Mutating a minibinder against a spider peptidase A2 domain

The target was the peptidase A2 domain-containing protein of Trichonephila inaurata madagascariensis.

Target sequence: MAFLLSKKKKDLIELAEELGLIVEAGFTKPKLKDLIVKSPNYVEEDVKVMFDSIVKDRISTEEKAEKLRREEREYKLEKLRKQAEKNTNTMNNSENVQTPKLIHETFHV

Starting binder: PSLLRLRRRGEGYDPLNDPNFQNRLRMIRELIRRRREKRKARRVLQYLRMRYYRYITPDVRRILRELDEGIREMN

Backbone model:
Amino acid sequence: MAFLLSKKKKDLIELAEELGLIVEAGFTKPKLKDLIVKSPNYVEEDVKVMFDSIVKDRISTEEKAEKLRREEREYKLEKLRKQAEKNTNTMNNSENVQTPKLIHETFHV
Amino acid sequence: PSLLRLRRRGEGYDPLNDPNFQNRLRMIRELIRRRREKRKARRVLQYLRMRYYRYITPDVRRILRELDEGIREMN
Repeated sequence: MAFLLSKKKKDLIELAEELGLIVEAGFTKPKLKDLIVKSPNYVEEDVKVMFDSIVKDRISTEEKAEKLRREEREYKLEKLRKQAEKNTNTMNNSENVQTPKLIHETFHV
Repeated sequence: PSLLRLRRRGEGYDPLNDPNFQNRLRMIRELIRRRREKRKARRVLQYLRMRYYRYITPDVRRILRELDEGIREMN
């Protein structure tokens, strides 16, 4: 029962729905917990396993979404970097003075 | 705890006569027909196996296997 206390309301909603309970808009977390505990044939051990799976799947989905978002940002930045590199190389070729210029521009130490 | 409660309801308890069990089967069948929410369907099926495993008759086992096959074919 303590396992129902802490987490996101959406996880409790999902659990209640998978238990076949009717969830109404506006139910609070305490109301959802009470609904679940009083459900027909409630068995704490079995409900806990189901709830842990719901939470695990949500966290996994959130991690995949974050990874995809990160990869999309990295792709976008890599594309911009390659465009900037191409523009810089074009300017450097036009100047015809390449070999010592990097040292002069960046100073030593 | 709930196993004792189920035994006291009758010596010949059969999940197929339990409306809560039947409602869960209906839920899984609906999810399979929609071909959406495969993880949800799998969770509900696993819940049924864990909750009722000591009362599984050959008929119940066949039904749960058929549902498992249907879930595997979801996207």

All structures and effects were determined computationally, not by experiment.

Round 1 made R24Q and E73R. With these in place, the binder was predicted to bind better. Binder residue 24, in the first helix, stayed against target L19, but its hydrogen bond moved from the backbone of L19 to that of E18. Position 73, in the third helix, had no lasting contact before or after. Either mutation could have been responsible, and both entered the baseline.

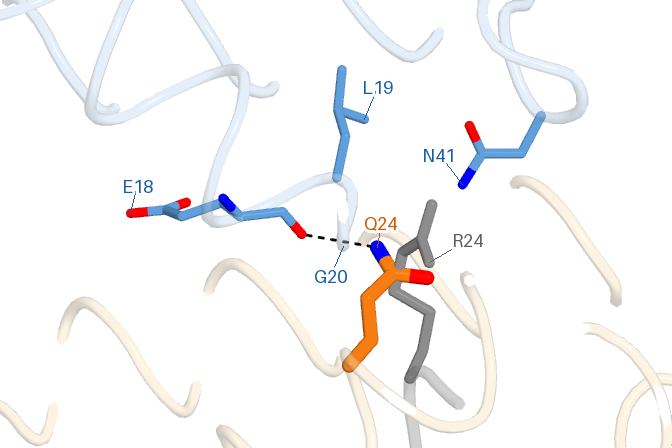
R24Q near target E18, L19, G20 and N41, with the old side chain gray, the new one orange and target residues blue. These views use one predicted model apiece and draw its polar contacts as dashes; the text goes by what most predictions agree on, which may be fewer bonds.

Round 2 made K40R and R43T in the second helix. Predicted affinity fell sharply from the baseline. Binder K40 had formed a salt bridge with target E14 and rested on E18. Binder R43 had paired with target E18 and D57, hydrogen-bonded to S53 and lain across M50, S53 and I54. The variant could not be placed reliably and was dropped. Threonine lacks arginine's charge and reach, though K40R may also have contributed.

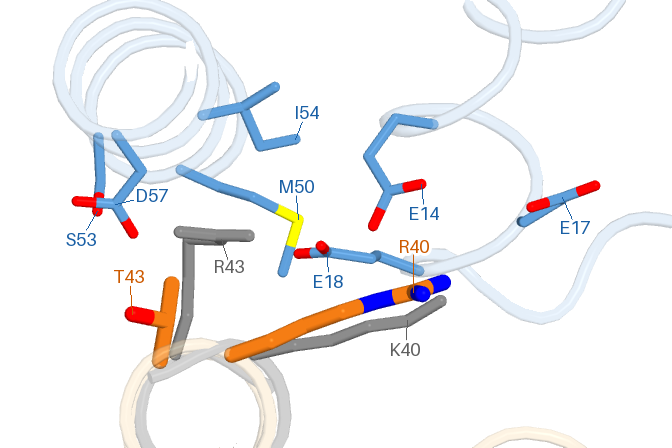
K40R and R43T overlaid on the earlier pose, near target E14, E18, I54 and D57.

Round 3 made R43Q alone. My reading of the model was that it greatly weakened binding. No reliable pose emerged, and R43 stayed. Glutamine can donate hydrogen bonds but is shorter and neutral, suggesting that the site between target E18 and D57 needed a long, positive side chain.

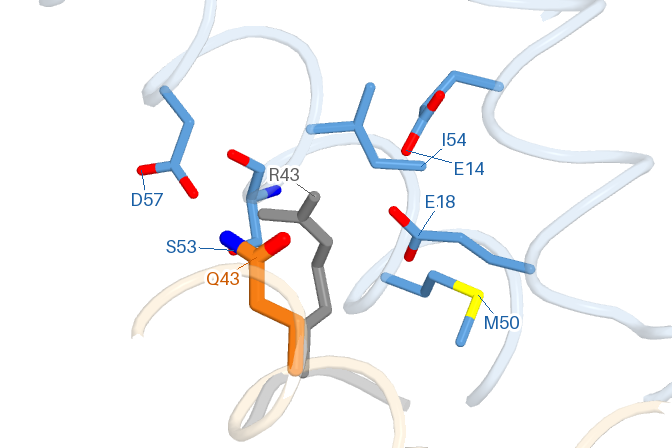
R43Q overlaid on the earlier pose, near target E18, S53, I54 and D57.

Round 4 made K40E. With it, the binder was expected to bind far worse. Its placement became uncertain, and K40 was kept. An acid facing target E14, E17 and E18 probably turned attraction into repulsion.

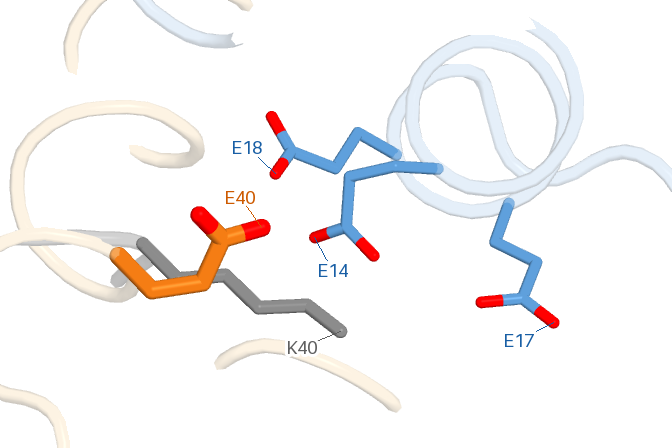
K40E overlaid on the earlier pose, near target E14, E17 and E18.

Round 5 made N20Y in the first helix. Computed affinity rose above the baseline. The asparagine had only grazed target L19, G20, L21 and P40, whereas tyrosine lay against L19 and N41 and hydrogen-bonded to the L19 backbone. Binder K40 gained a salt bridge to target E17 and R43 one to E14, while binder N23 lost hold of target G20. The larger, less polar side chain plausibly filled this edge better. Y20 joined the baseline.

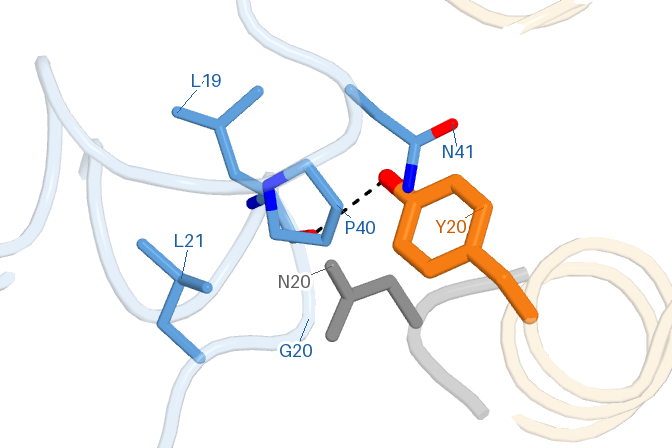
N20Y near target L19, G20, P40 and N41.

Round 6 made V44P and Y52F in the second helix. I read the prediction as much weaker binding. Binder V44 had rested on target E18, and Y52 had hydrogen-bonded to target N41. The variant had no dependable pose and was discarded. Proline probably disrupted the helix beside R43, but phenylalanine also removed a hydroxyl, and the effects were not separated.

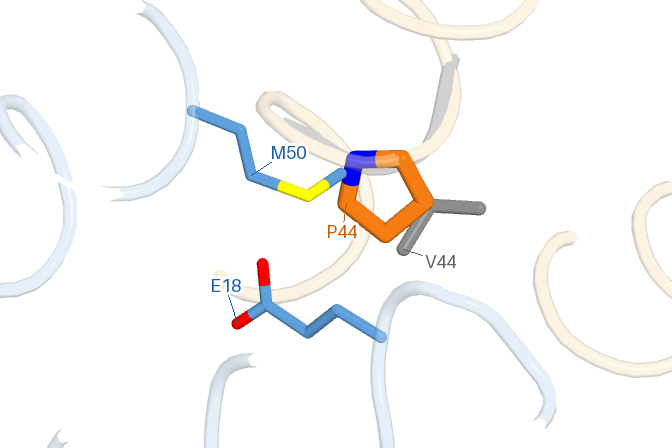
V44P overlaid on the earlier pose, near target E18 and M50.

Round 7 made R5L and Y47I. Carrying both, the binder was predicted to bind far worse. Binder R5, in a loop, had only brushed target P40. Binder Y47, in the second helix, had covered target L19, D46, V47 and M50 and hydrogen-bonded to the N41 backbone. No trustworthy pose remained, and neither mutation was kept. I suspected that isoleucine could not cover this largely hydrophobic patch as a ring did, though it was not tested alone.

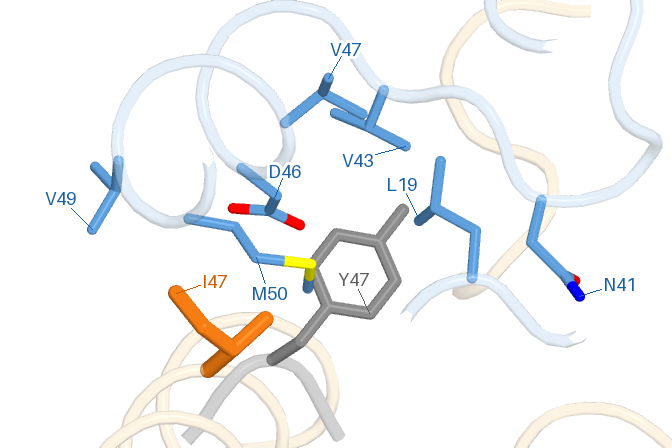
Y47I near target L19, D46, V47 and M50.

Round 8 made Y20I and R39Q. Modelled affinity stayed near the baseline. Binder I20 lost the hydrogen bond to target L19 but settled against G20, L21 and P40. In the second helix, binder R39 had leaned on target D57, and glutamine only skimmed S53 and D57. The salt bridges gained in round 5 disappeared, while binder N23 regained target G20. These exchanges may have balanced out, and the baseline stood.

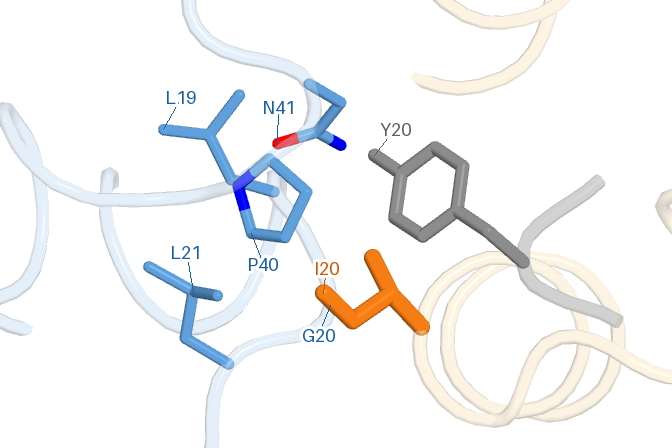
Y20I near target L19, G20, L21 and P40.

Round 9 made M27H and M50R. My guess from the model was that binding hardly changed. Binder position 27, in the first helix, lay at the fringe of target E17 and E18 with either residue. At binder position 50, in the second helix, arginine kept methionine's contact with target V49 but not D46. Its aliphatic stem may have stood in for methionine. Neither mutation was adopted.

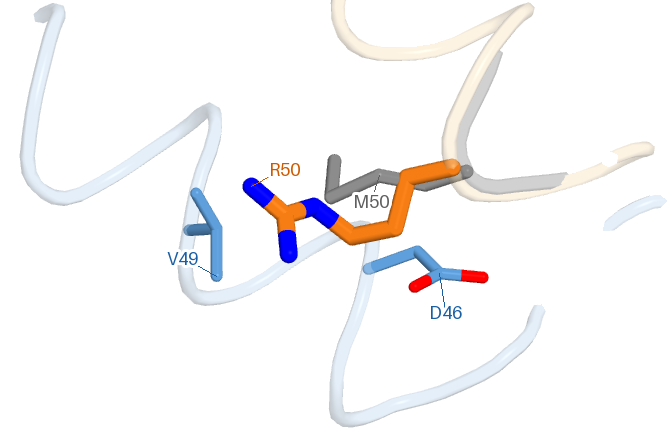
Binder M50R near target D46 and V49.

Round 10 made S2P in the N-terminal loop. With proline there, the binder was expected to bind about as well. The serine's hydrogen bond to the backbone of target Y42 vanished, and proline made no persistent contact. That bond apparently mattered little. The baseline kept S2.

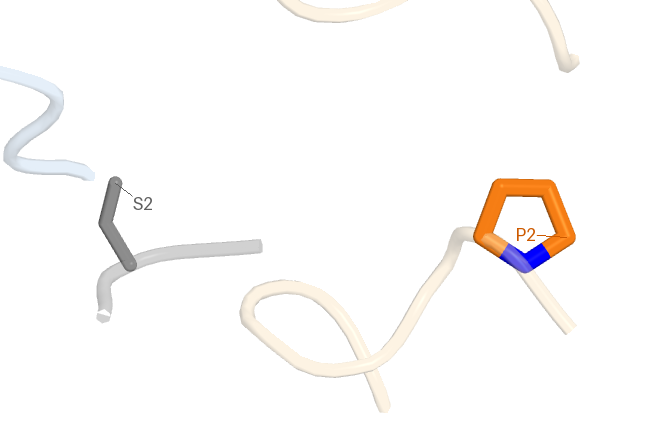
S2P with the old binder overlaid on the new pose and no target residue close enough to draw.

Round 11 made V44G. Predicted affinity dropped far below the baseline. Glycine lost valine's contact with target E18. Binder R43 also stopped resting on E18, and K40 lost its salt bridge to target E17, although binder R51 picked up target D46. Valine probably supplied close packing, and glycine may also have loosened the helix, which would fit the proline variant. V44 stayed.

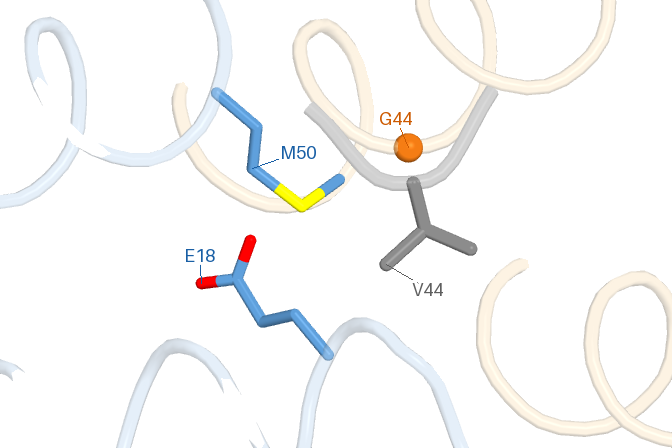
V44G near target E18 and M50.

Round 12 made D14S and Y47F. I took the prediction to mean stronger binding. Binder position 14, in a loop, had no stable contact in either form. Binder F47 still covered target L19, D46, V47 and M50, without the hydrogen bond to N41. A plain ring may have suited the patch, or removing an acid may have helped against an acidic surface, but the contacts did not explain the gain. Both mutations entered the baseline.

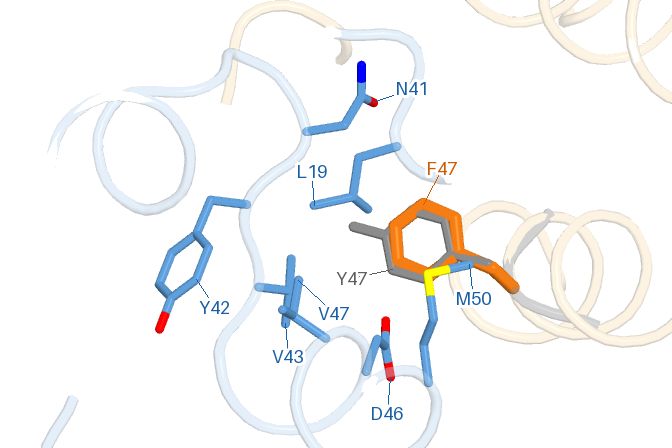
Y47F near target L19, N41, D46, V47 and M50.

Round 13 made Y20S and F47M. With these, the binder was computed to bind far worse. Binder S20 kept the hydrogen bond to target L19 but no longer nestled against L19 and N41. Binder M47 reached target L19 and M50 but not D46 or V47. The salt bridges from round 5 were also lost, though that had been tolerated in round 8. Reduced packing at either position seemed the likelier cause, and both mutations were dropped.

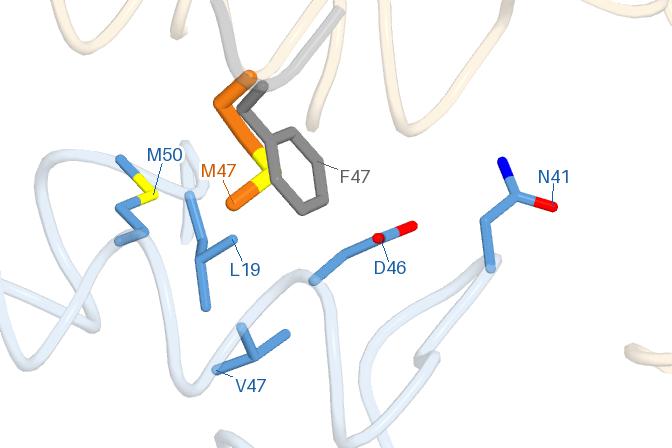
F47M near target L19, D46, V47 and M50.

Round 14 made Y20L and R43H. Expected affinity decreased steeply relative to the baseline. Binder Y20 had lain on target L19 and N41, and R43 had bridged target E14, E18 and D57. The variant found no convincing pose and was set aside. Histidine is short and mostly neutral, so the result echoed R43Q, though leucine's share was unknown.

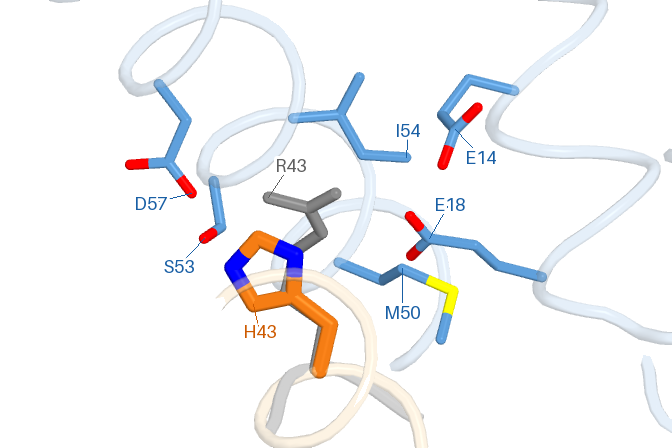
R43H overlaid on the earlier pose, near target E14, E18, I54 and D57.

Round 15 made S2P on the current baseline. My reading was that predicted binding stayed much the same. Serine had grazed target P40 and proline sat more fully against it, while binder K40 lost its salt bridge to target E17. The terminus again seemed tolerant, and S2 remained.

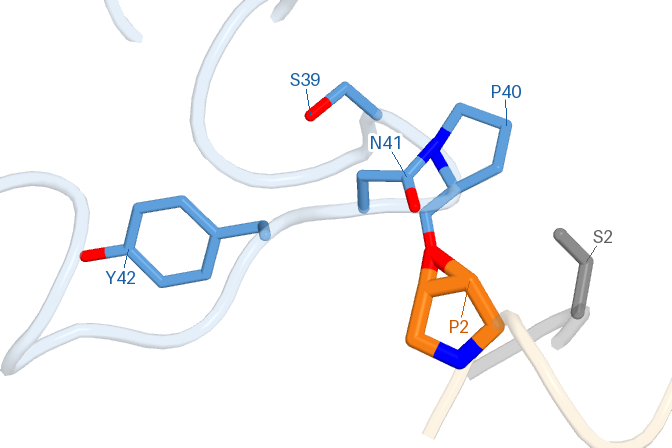
S2P near target S39, P40, N41 and Y42.

Round 16 made Y20F. With it in place, the binder was predicted to bind about equally well. The ring stayed on target N41 but lost its packing and hydrogen bond with L19, and binder Y52 lost its hydrogen bond to N41. As with isoleucine, hydrophobic bulk seemed to count for more than the hydroxyl. Y20 was kept.

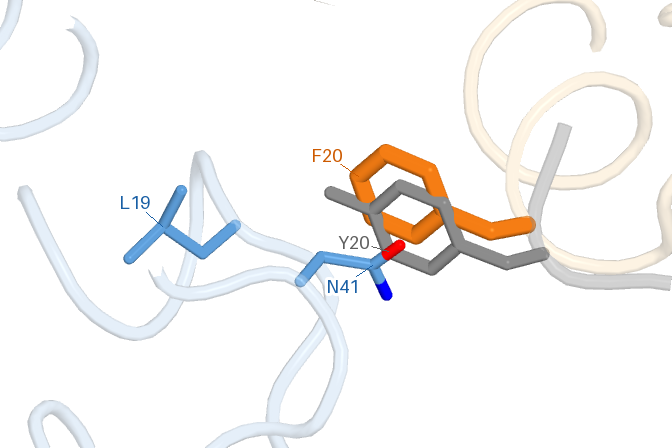
Y20F near target L19 and N41.

The best design was the round 12 baseline, carrying D14S, N20Y, R24Q, Y47F and E73R. It had a confidently modelled interface and was predicted to bind far better than the start.

Final binder: PSLLRLRRRGEGYSPLNDPYFQNQLRMIRELIRRRREKRKARRVLQFLRMRYYRYITPDVRRILRELDEGIRRMN

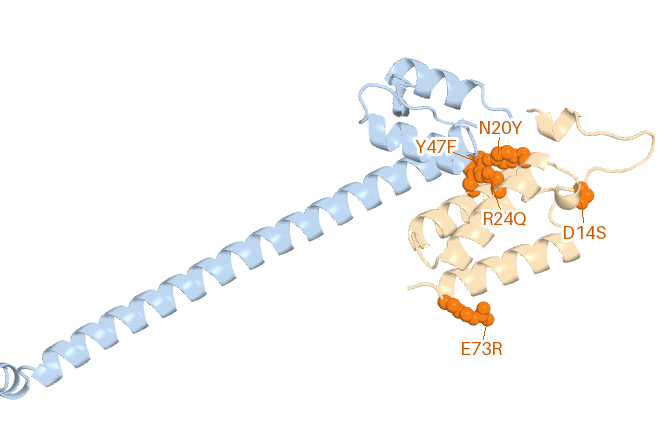
The final complex, with the target pale blue, the binder pale orange and side chains that differ from the start as orange spheres.

The predictions favored an interface carried by the binder's second helix. They favored positive side chains facing the target's acids, with binder K40 at target E14 and E17, binder R43 spanning target E14, E18 and D57, and binder V44 close against target E18. They also favored an aromatic ring at binder 47 over target L19, D46, V47 and M50, and a bulky, largely hydrophobic residue at binder 20 near target L19 and N41. Binder positions 2, 27, 39 and 50 tolerated the substitutions tried. The predictions argued against an acid at binder 40, shorter neutral residues at 43 and glycine at 44. Proline at 44, nonaromatic residues at 47 and serine at 20 also looked unfavorable, though each was seen only alongside another mutation.